Scientist: The target is a transcriptional regulator from Candidatus Bathyarchaeota: MVRRSVLDAVNHELRLIRYRLDDIEKTLNIFTPKPVAVQDTALLQLPDHLRCSYLMVASKGECDAVAVSNQTGRCRAIESNYLNQLSRMGWLLKRREGRRVLFRLAPH

The starting antibody Fv, numbered sequentially along each chain: VH: QVQLVESGGGVVKPGGSLRVSCVVSGFTFSYYLMHWVRQAPGKGLEWVSSIAHNNAIINYAESVKGRFTISRDNAKNSLYLQMNSLRAEDTAVYYCARLTFSESAADWADPWGQGTLVTVSS VL: QAVVTQPPSVSGAPGQRVIISCTGSGSDIDAGTNVHWYQQLPGTAPKLLIYGNNKRASGVPDRFSGSKSGTSASLAITGLQAEDEADYYCQSWDDDDNPVFGGGTKLTVL

All structures and binding outcomes here come from computation, not measurement.

What happens with VH A52S and F101Y?

Colleague: The pair is computed to be favorable and becomes the parent sequence. In CDR-H2, VH S52 settles against target G90, which alanine only grazed. In CDR-H3, VH Y101 keeps phenylalanine's contacts with target P47 and M89 but gives up Q45. Both substitutions add a hydroxyl, yet no new hydrogen bond appears to explain the gain.

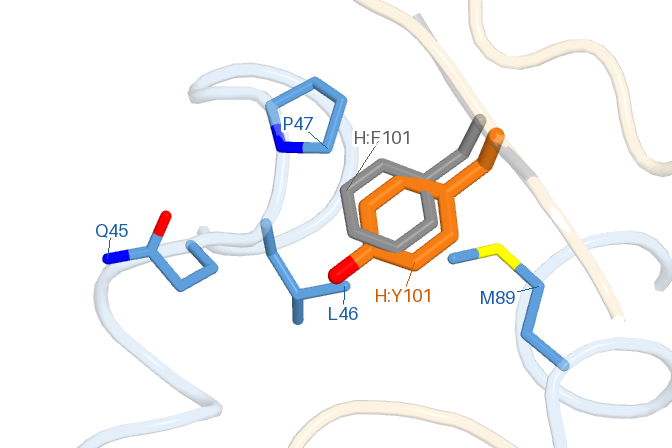
VH F101Y beside target Q45, P47 and M89, with the old side chain gray, the new one orange and the target blue. The close-ups each come from a single predicted structure, whose polar contacts are dashed; only those that persist from model to model count as bonds in the text.

Scientist: And VH E103D with A106S?

Colleague: This mutant is computed to be favorable too, and both substitutions carry forward. VH 103 still only brushes target P47 and H49. Serine at VH 106 hydrogen-bonds to target Q85, which alanine's methyl cannot do, and the backbone of VL G32 gains a bond to target R88. Those polar contacts plausibly help.

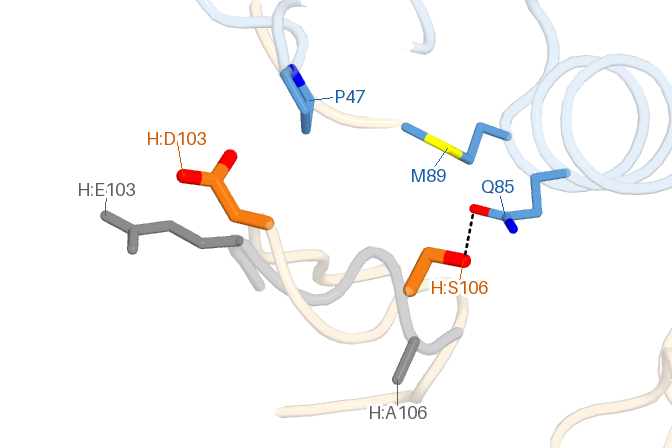
VH E103D and A106S with target P47, Q85 and M89.

Scientist: What about VH S106A with VL W93Y?

Colleague: Together they are computed to be unfavorable, so the parent sequence stays. Both recently gained hydrogen bonds, to target Q85 and R88, disappear. Tyrosine at VL 93 still lies against target R88, though with a smaller ring. Either substitution could be responsible.

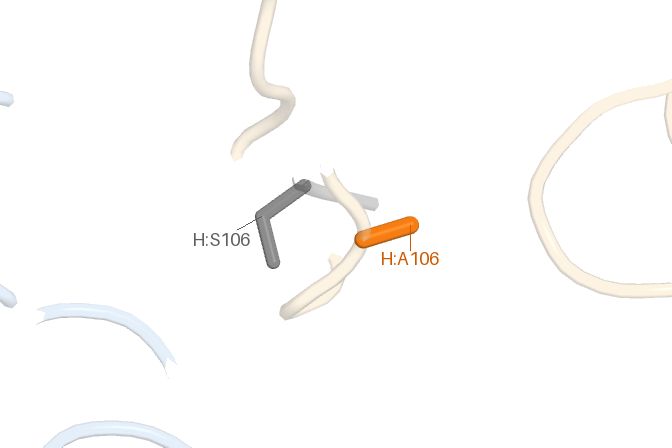
VH S106A, with the earlier binder overlaid on the new pose.

Scientist: Suppose we combine VH S52A, Y101F and D107T.

Colleague: That is computed to be strongly unfavorable, with no reliable bound arrangement to inspect. Two substitutions undo the first mutant. The third removes the charge that lets VH D107 form a salt bridge with target R88, a plausible further cost.

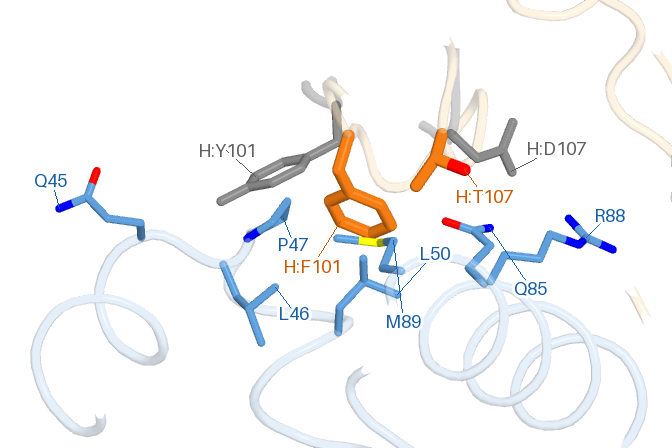
VH Y101F and D107T overlaid on the earlier pose, near target P47, R88 and M89.

Scientist: How does VH S102K with VL D95Q fare?

Colleague: It is computed to be unfavorable. Serine at VH 102 grazes target P47, while lysine finds no lasting partner. VL Q95 keeps the backbone hydrogen bonds to target K94 and R96 and adds packing on the latter, but an acid is lost beside these basic residues. VH S106 also loses its bond to target Q85.

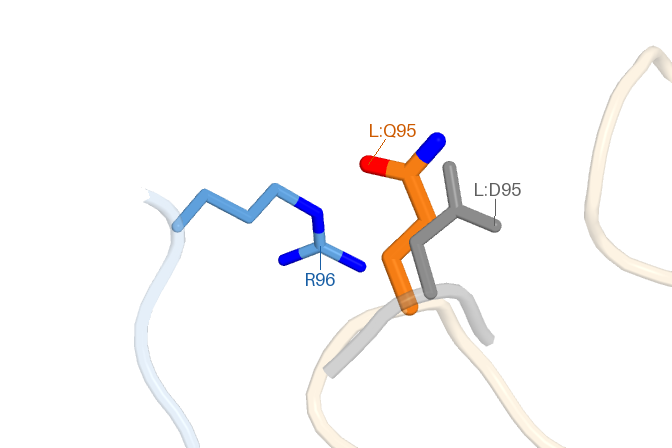
VL D95Q beside target R96.

Scientist: And VH Y31V plus D103H?

Colleague: These are computed to be highly unfavorable, and the placement of the antibody becomes uncertain. In the parent sequence, VH Y31 in CDR-H1 spans target T41, A42 and Q45, while VH D103 has only glancing contacts. Valine may be too short to replace the ring, though histidine could also contribute.

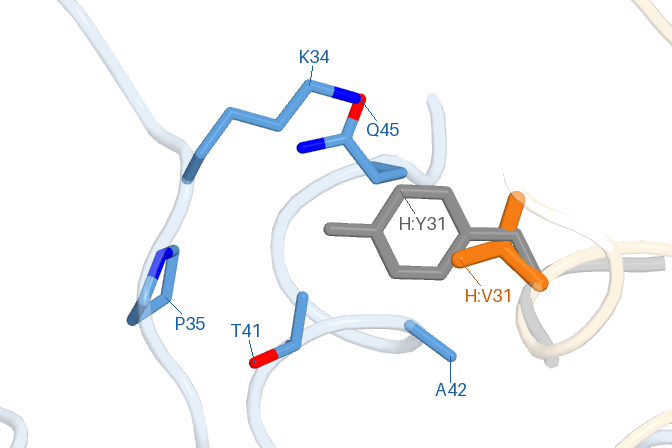
VH Y31V overlaid on the earlier pose, near target T41, A42 and Q45.

Scientist: What do VH A56G, VH I57V and VL D97N do?

Colleague: The three are computed to be favorable and make the new parent sequence. VH 56 remains peripheral, and the smaller VH V57 keeps target G90 and L93 while shedding other contacts. In CDR-L3, VL N97 gives up salt bridges to target R88 and K94, keeps the hydrogen bond to S87, and adds bonds to the side chain and backbone of N84. An amide both donates and accepts, which may suit this polar helix. VL D96 also loses its salt bridge to target R96, so the gain comes despite less charge pairing.

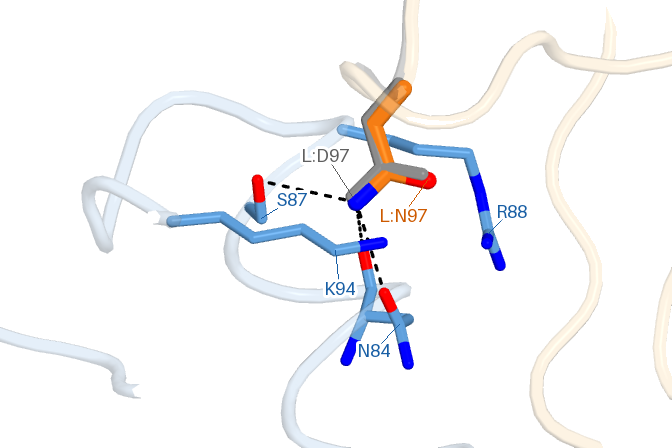
VL D97N among target N84, S87, R88 and K94.

Scientist: How about VH A109L with VL P99V?

Colleague: The change is computed to be favorable, and both join the parent sequence. Neither position steadily touches the target, before or after. However, VH D103 gains a hydrogen bond to target H49. The substitutions may adjust how the loops sit, but the contacts don't establish that.

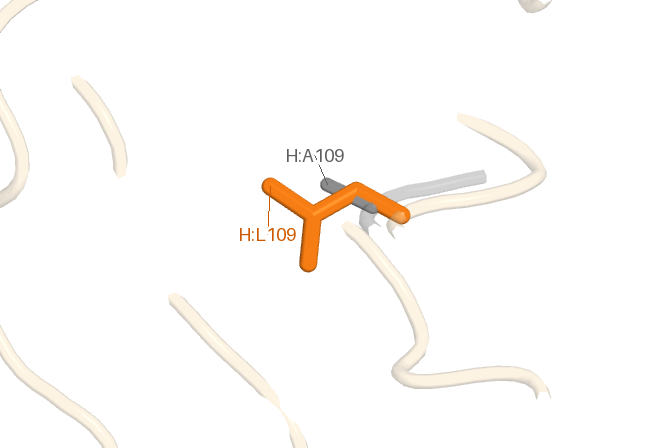
The substitution VH A109L in close-up.

Scientist: What if VH takes Y31L, L99Q and Y101H?

Colleague: That set is computed to be very unfavorable. VH L31 no longer reaches target T41, and VH H101 loses target P47. VH Q99 trades leucine's packing on target M89 for a hydrogen bond to the backbone of target R88. Bonds to target H49 and Q85 also go. One new bond apparently cannot repay these losses.

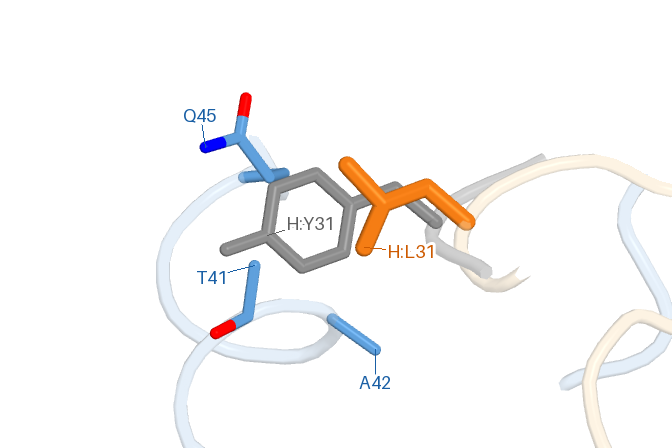
VH Y31L beside target T41, A42 and Q45.

Scientist: And VH L33F with VL G32S?

Colleague: This pair is computed to be unfavorable, although it adds contacts. VH F33 keeps target M89 and also reaches G90, while VH S106 gains a hydrogen bond to target R88. VL 32 just skims target N81 either way. Crowding by the ring or lost glycine flexibility could matter, but the contacts offer no explanation.

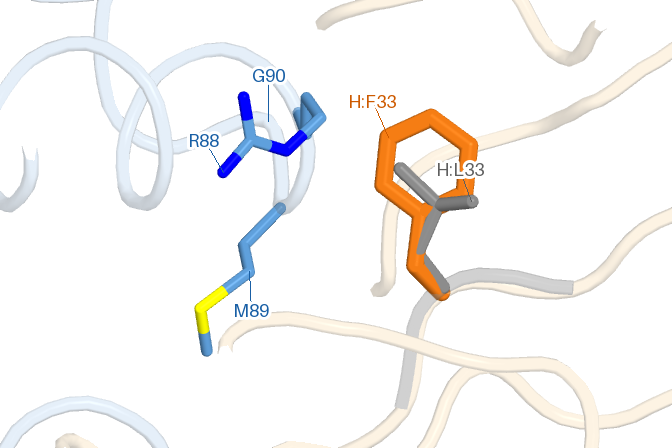
VH L33F beside target R88, M89 and G90.

Scientist: What comes of VH Y31R, L99D and Y101R?

Colleague: They are computed to be markedly unfavorable. The pose shifts: VH R31 and D99 have no stable contacts, and VH R101 only grazes target Q45 and M89. CDR-H2 also loses packing on target A42, G90 and W91. Burying charges against largely nonpolar surface is costly, which probably contributes.

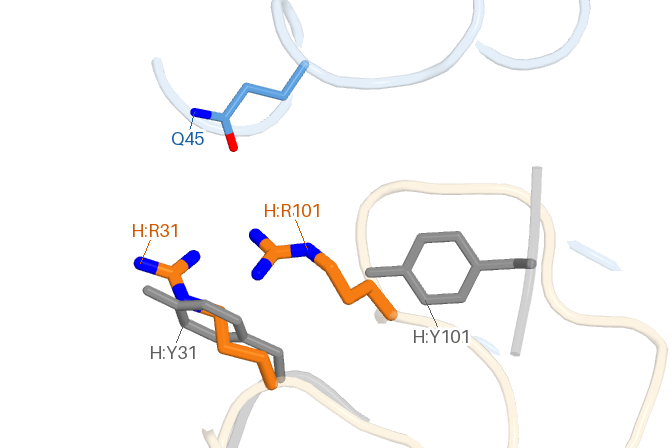
VH Y101R and Y31R near target Q45, with the earlier binder overlaid on the new pose.

Scientist: Consider VH Y101N and D103W with VL W93F.

Colleague: The combination is computed to be strongly unfavorable. VH N101 keeps target M89 but loses P47. By now VH D103 nestles against target P47 and Y82 and bonds to H49, whereas tryptophan merely brushes P47, perhaps being too bulky. VL F93 still rests on target R88, so the visible losses lie in CDR-H3.

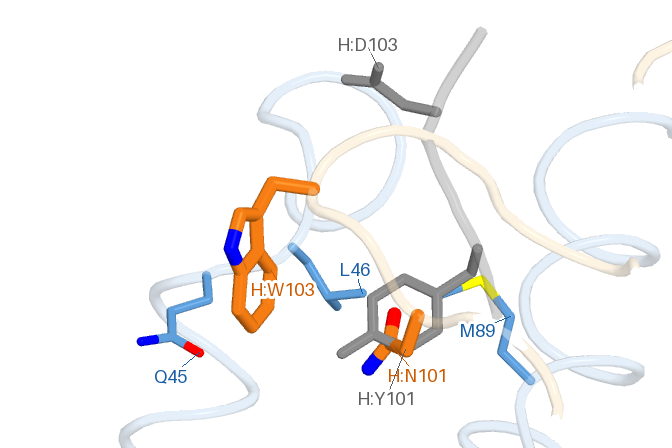
VH Y101N and D103W near target Q45, L46 and M89, with the earlier binder overlaid on the new pose.

Scientist: What about VH D107S with VL N97D?

Colleague: It is computed to be unfavorable by a wide margin. VH S107 loses the salt bridge to target R88. VL D97 regains salt bridges to target R88 and K94 but forfeits the bonds to N84. CDR-H3 also loses hydrogen bonds to target H49 and Q85, suggesting that an acid on VL cannot simply stand in for the one on VH.

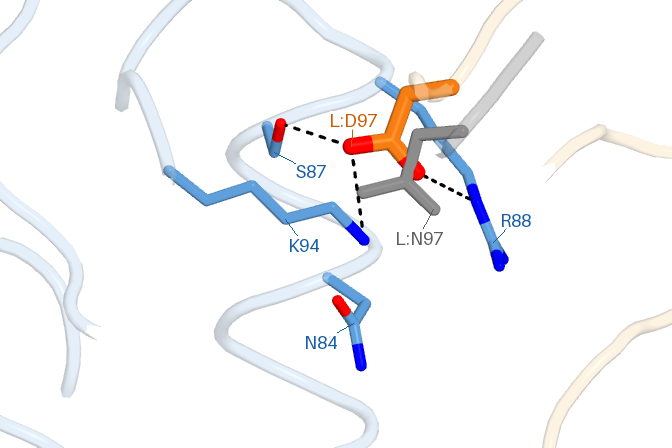
VL N97D among target N84, S87, R88 and K94.

Scientist: And VH N54Q with VL N97Y?

Colleague: These are computed to be very unfavorable, yielding no trustworthy pose. In the parent sequence, VH N54 touches target H108, and VL N97 bonds to target N84, S87 and R88. A bulky tyrosine probably cannot reproduce that network, though the longer glutamine may share the blame.

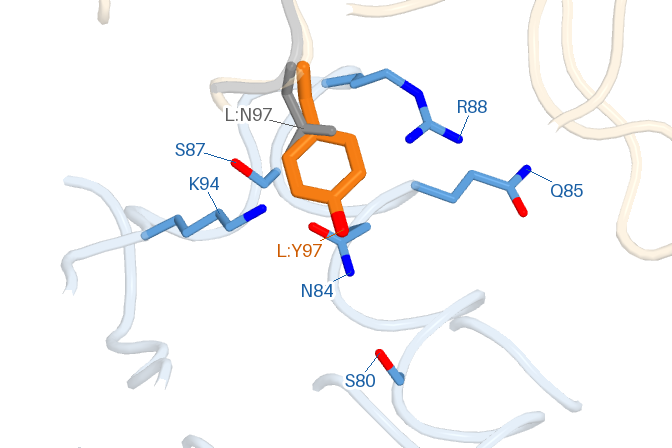
VL N97Y overlaid on the earlier pose, near target N84, S87, R88 and K94.

Scientist: How do VH S102P, VH D107S and VL D95T turn out?

Colleague: They are computed to be unfavorable. VH P102 loses serine's backbone hydrogen bond to target Q85, perhaps because proline lacks an amide hydrogen and constrains the loop. VH S107 bonds to target Q85 instead of pairing with R88. VL T95 keeps its backbone bond to target K94 but not R96. New packing by VH S104 on target L50 and Y82 apparently fails to compensate.

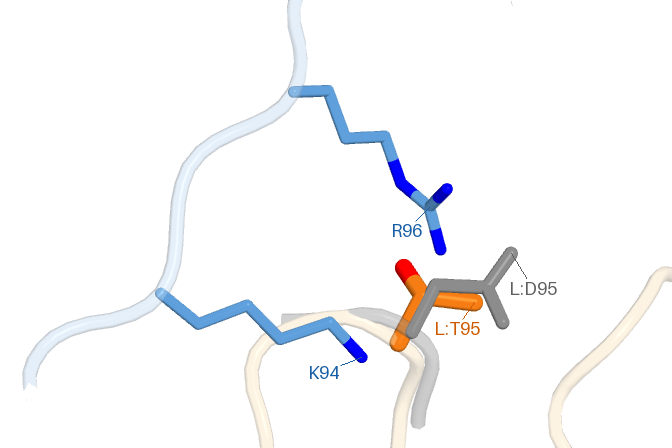
VL D95T beside target K94 and R96, with the earlier binder overlaid on the new pose.

Scientist: Which design is best overall?

Colleague: The parent sequence carrying VH A52S, A56G, I57V, F101Y, E103D, A106S and A109L with VL D97N and P99V. It is computed to be far more favorable than the start, with a confidently predicted interface.

Its sequence: VH: QVQLVESGGGVVKPGGSLRVSCVVSGFTFSYYLMHWVRQAPGKGLEWVSSISHNNGVINYAESVKGRFTISRDNAKNSLYLQMNSLRAEDTAVYYCARLTYSDSASDWLDPWGQGTLVTVSS VL: QAVVTQPPSVSGAPGQRVIISCTGSGSDIDAGTNVHWYQQLPGTAPKLLIYGNNKRASGVPDRFSGSKSGTSASLAITGLQAEDEADYYCQSWDDDNNVVFGGGTKLTVL

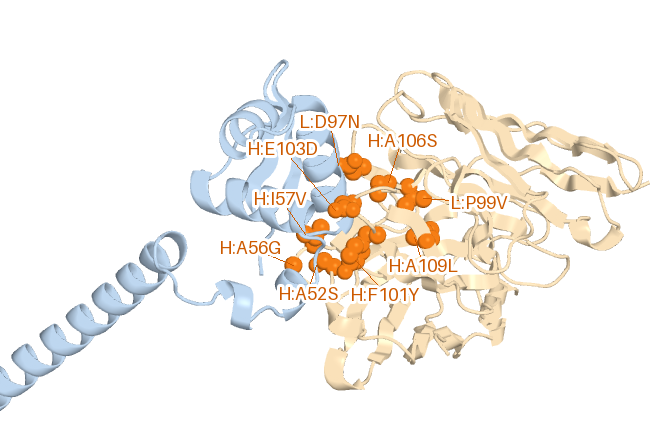
The final complex, with the target pale blue, the binder pale orange and side chains that differ from the start as orange spheres.

Scientist: So what does this target want from a binder?

Colleague: Every mutant combines substitutions, so individual preferences are inferences. The predictions favor tyrosines at VH 31, over target T41, A42 and Q45, and at VH 101, over target P47 and M89. Leucines at VH 33 and 99 also cover target M89, and VH V57 meets target G90 and L93.

Around target R88, they favor aspartate at VH 107, tryptophan at VL 93 and asparagine at VL 97, which also bonds to target N84 and S87. Small polar residues suit VH 102, 103 and 106, facing target H49 and Q85, while aspartates at VL 95 and 96 face target K94 and R96.

The predictions argue against replacing either tyrosine, putting charge against target M89, removing the acid at VH 107, or adding bulk at VH 103 or VL 97.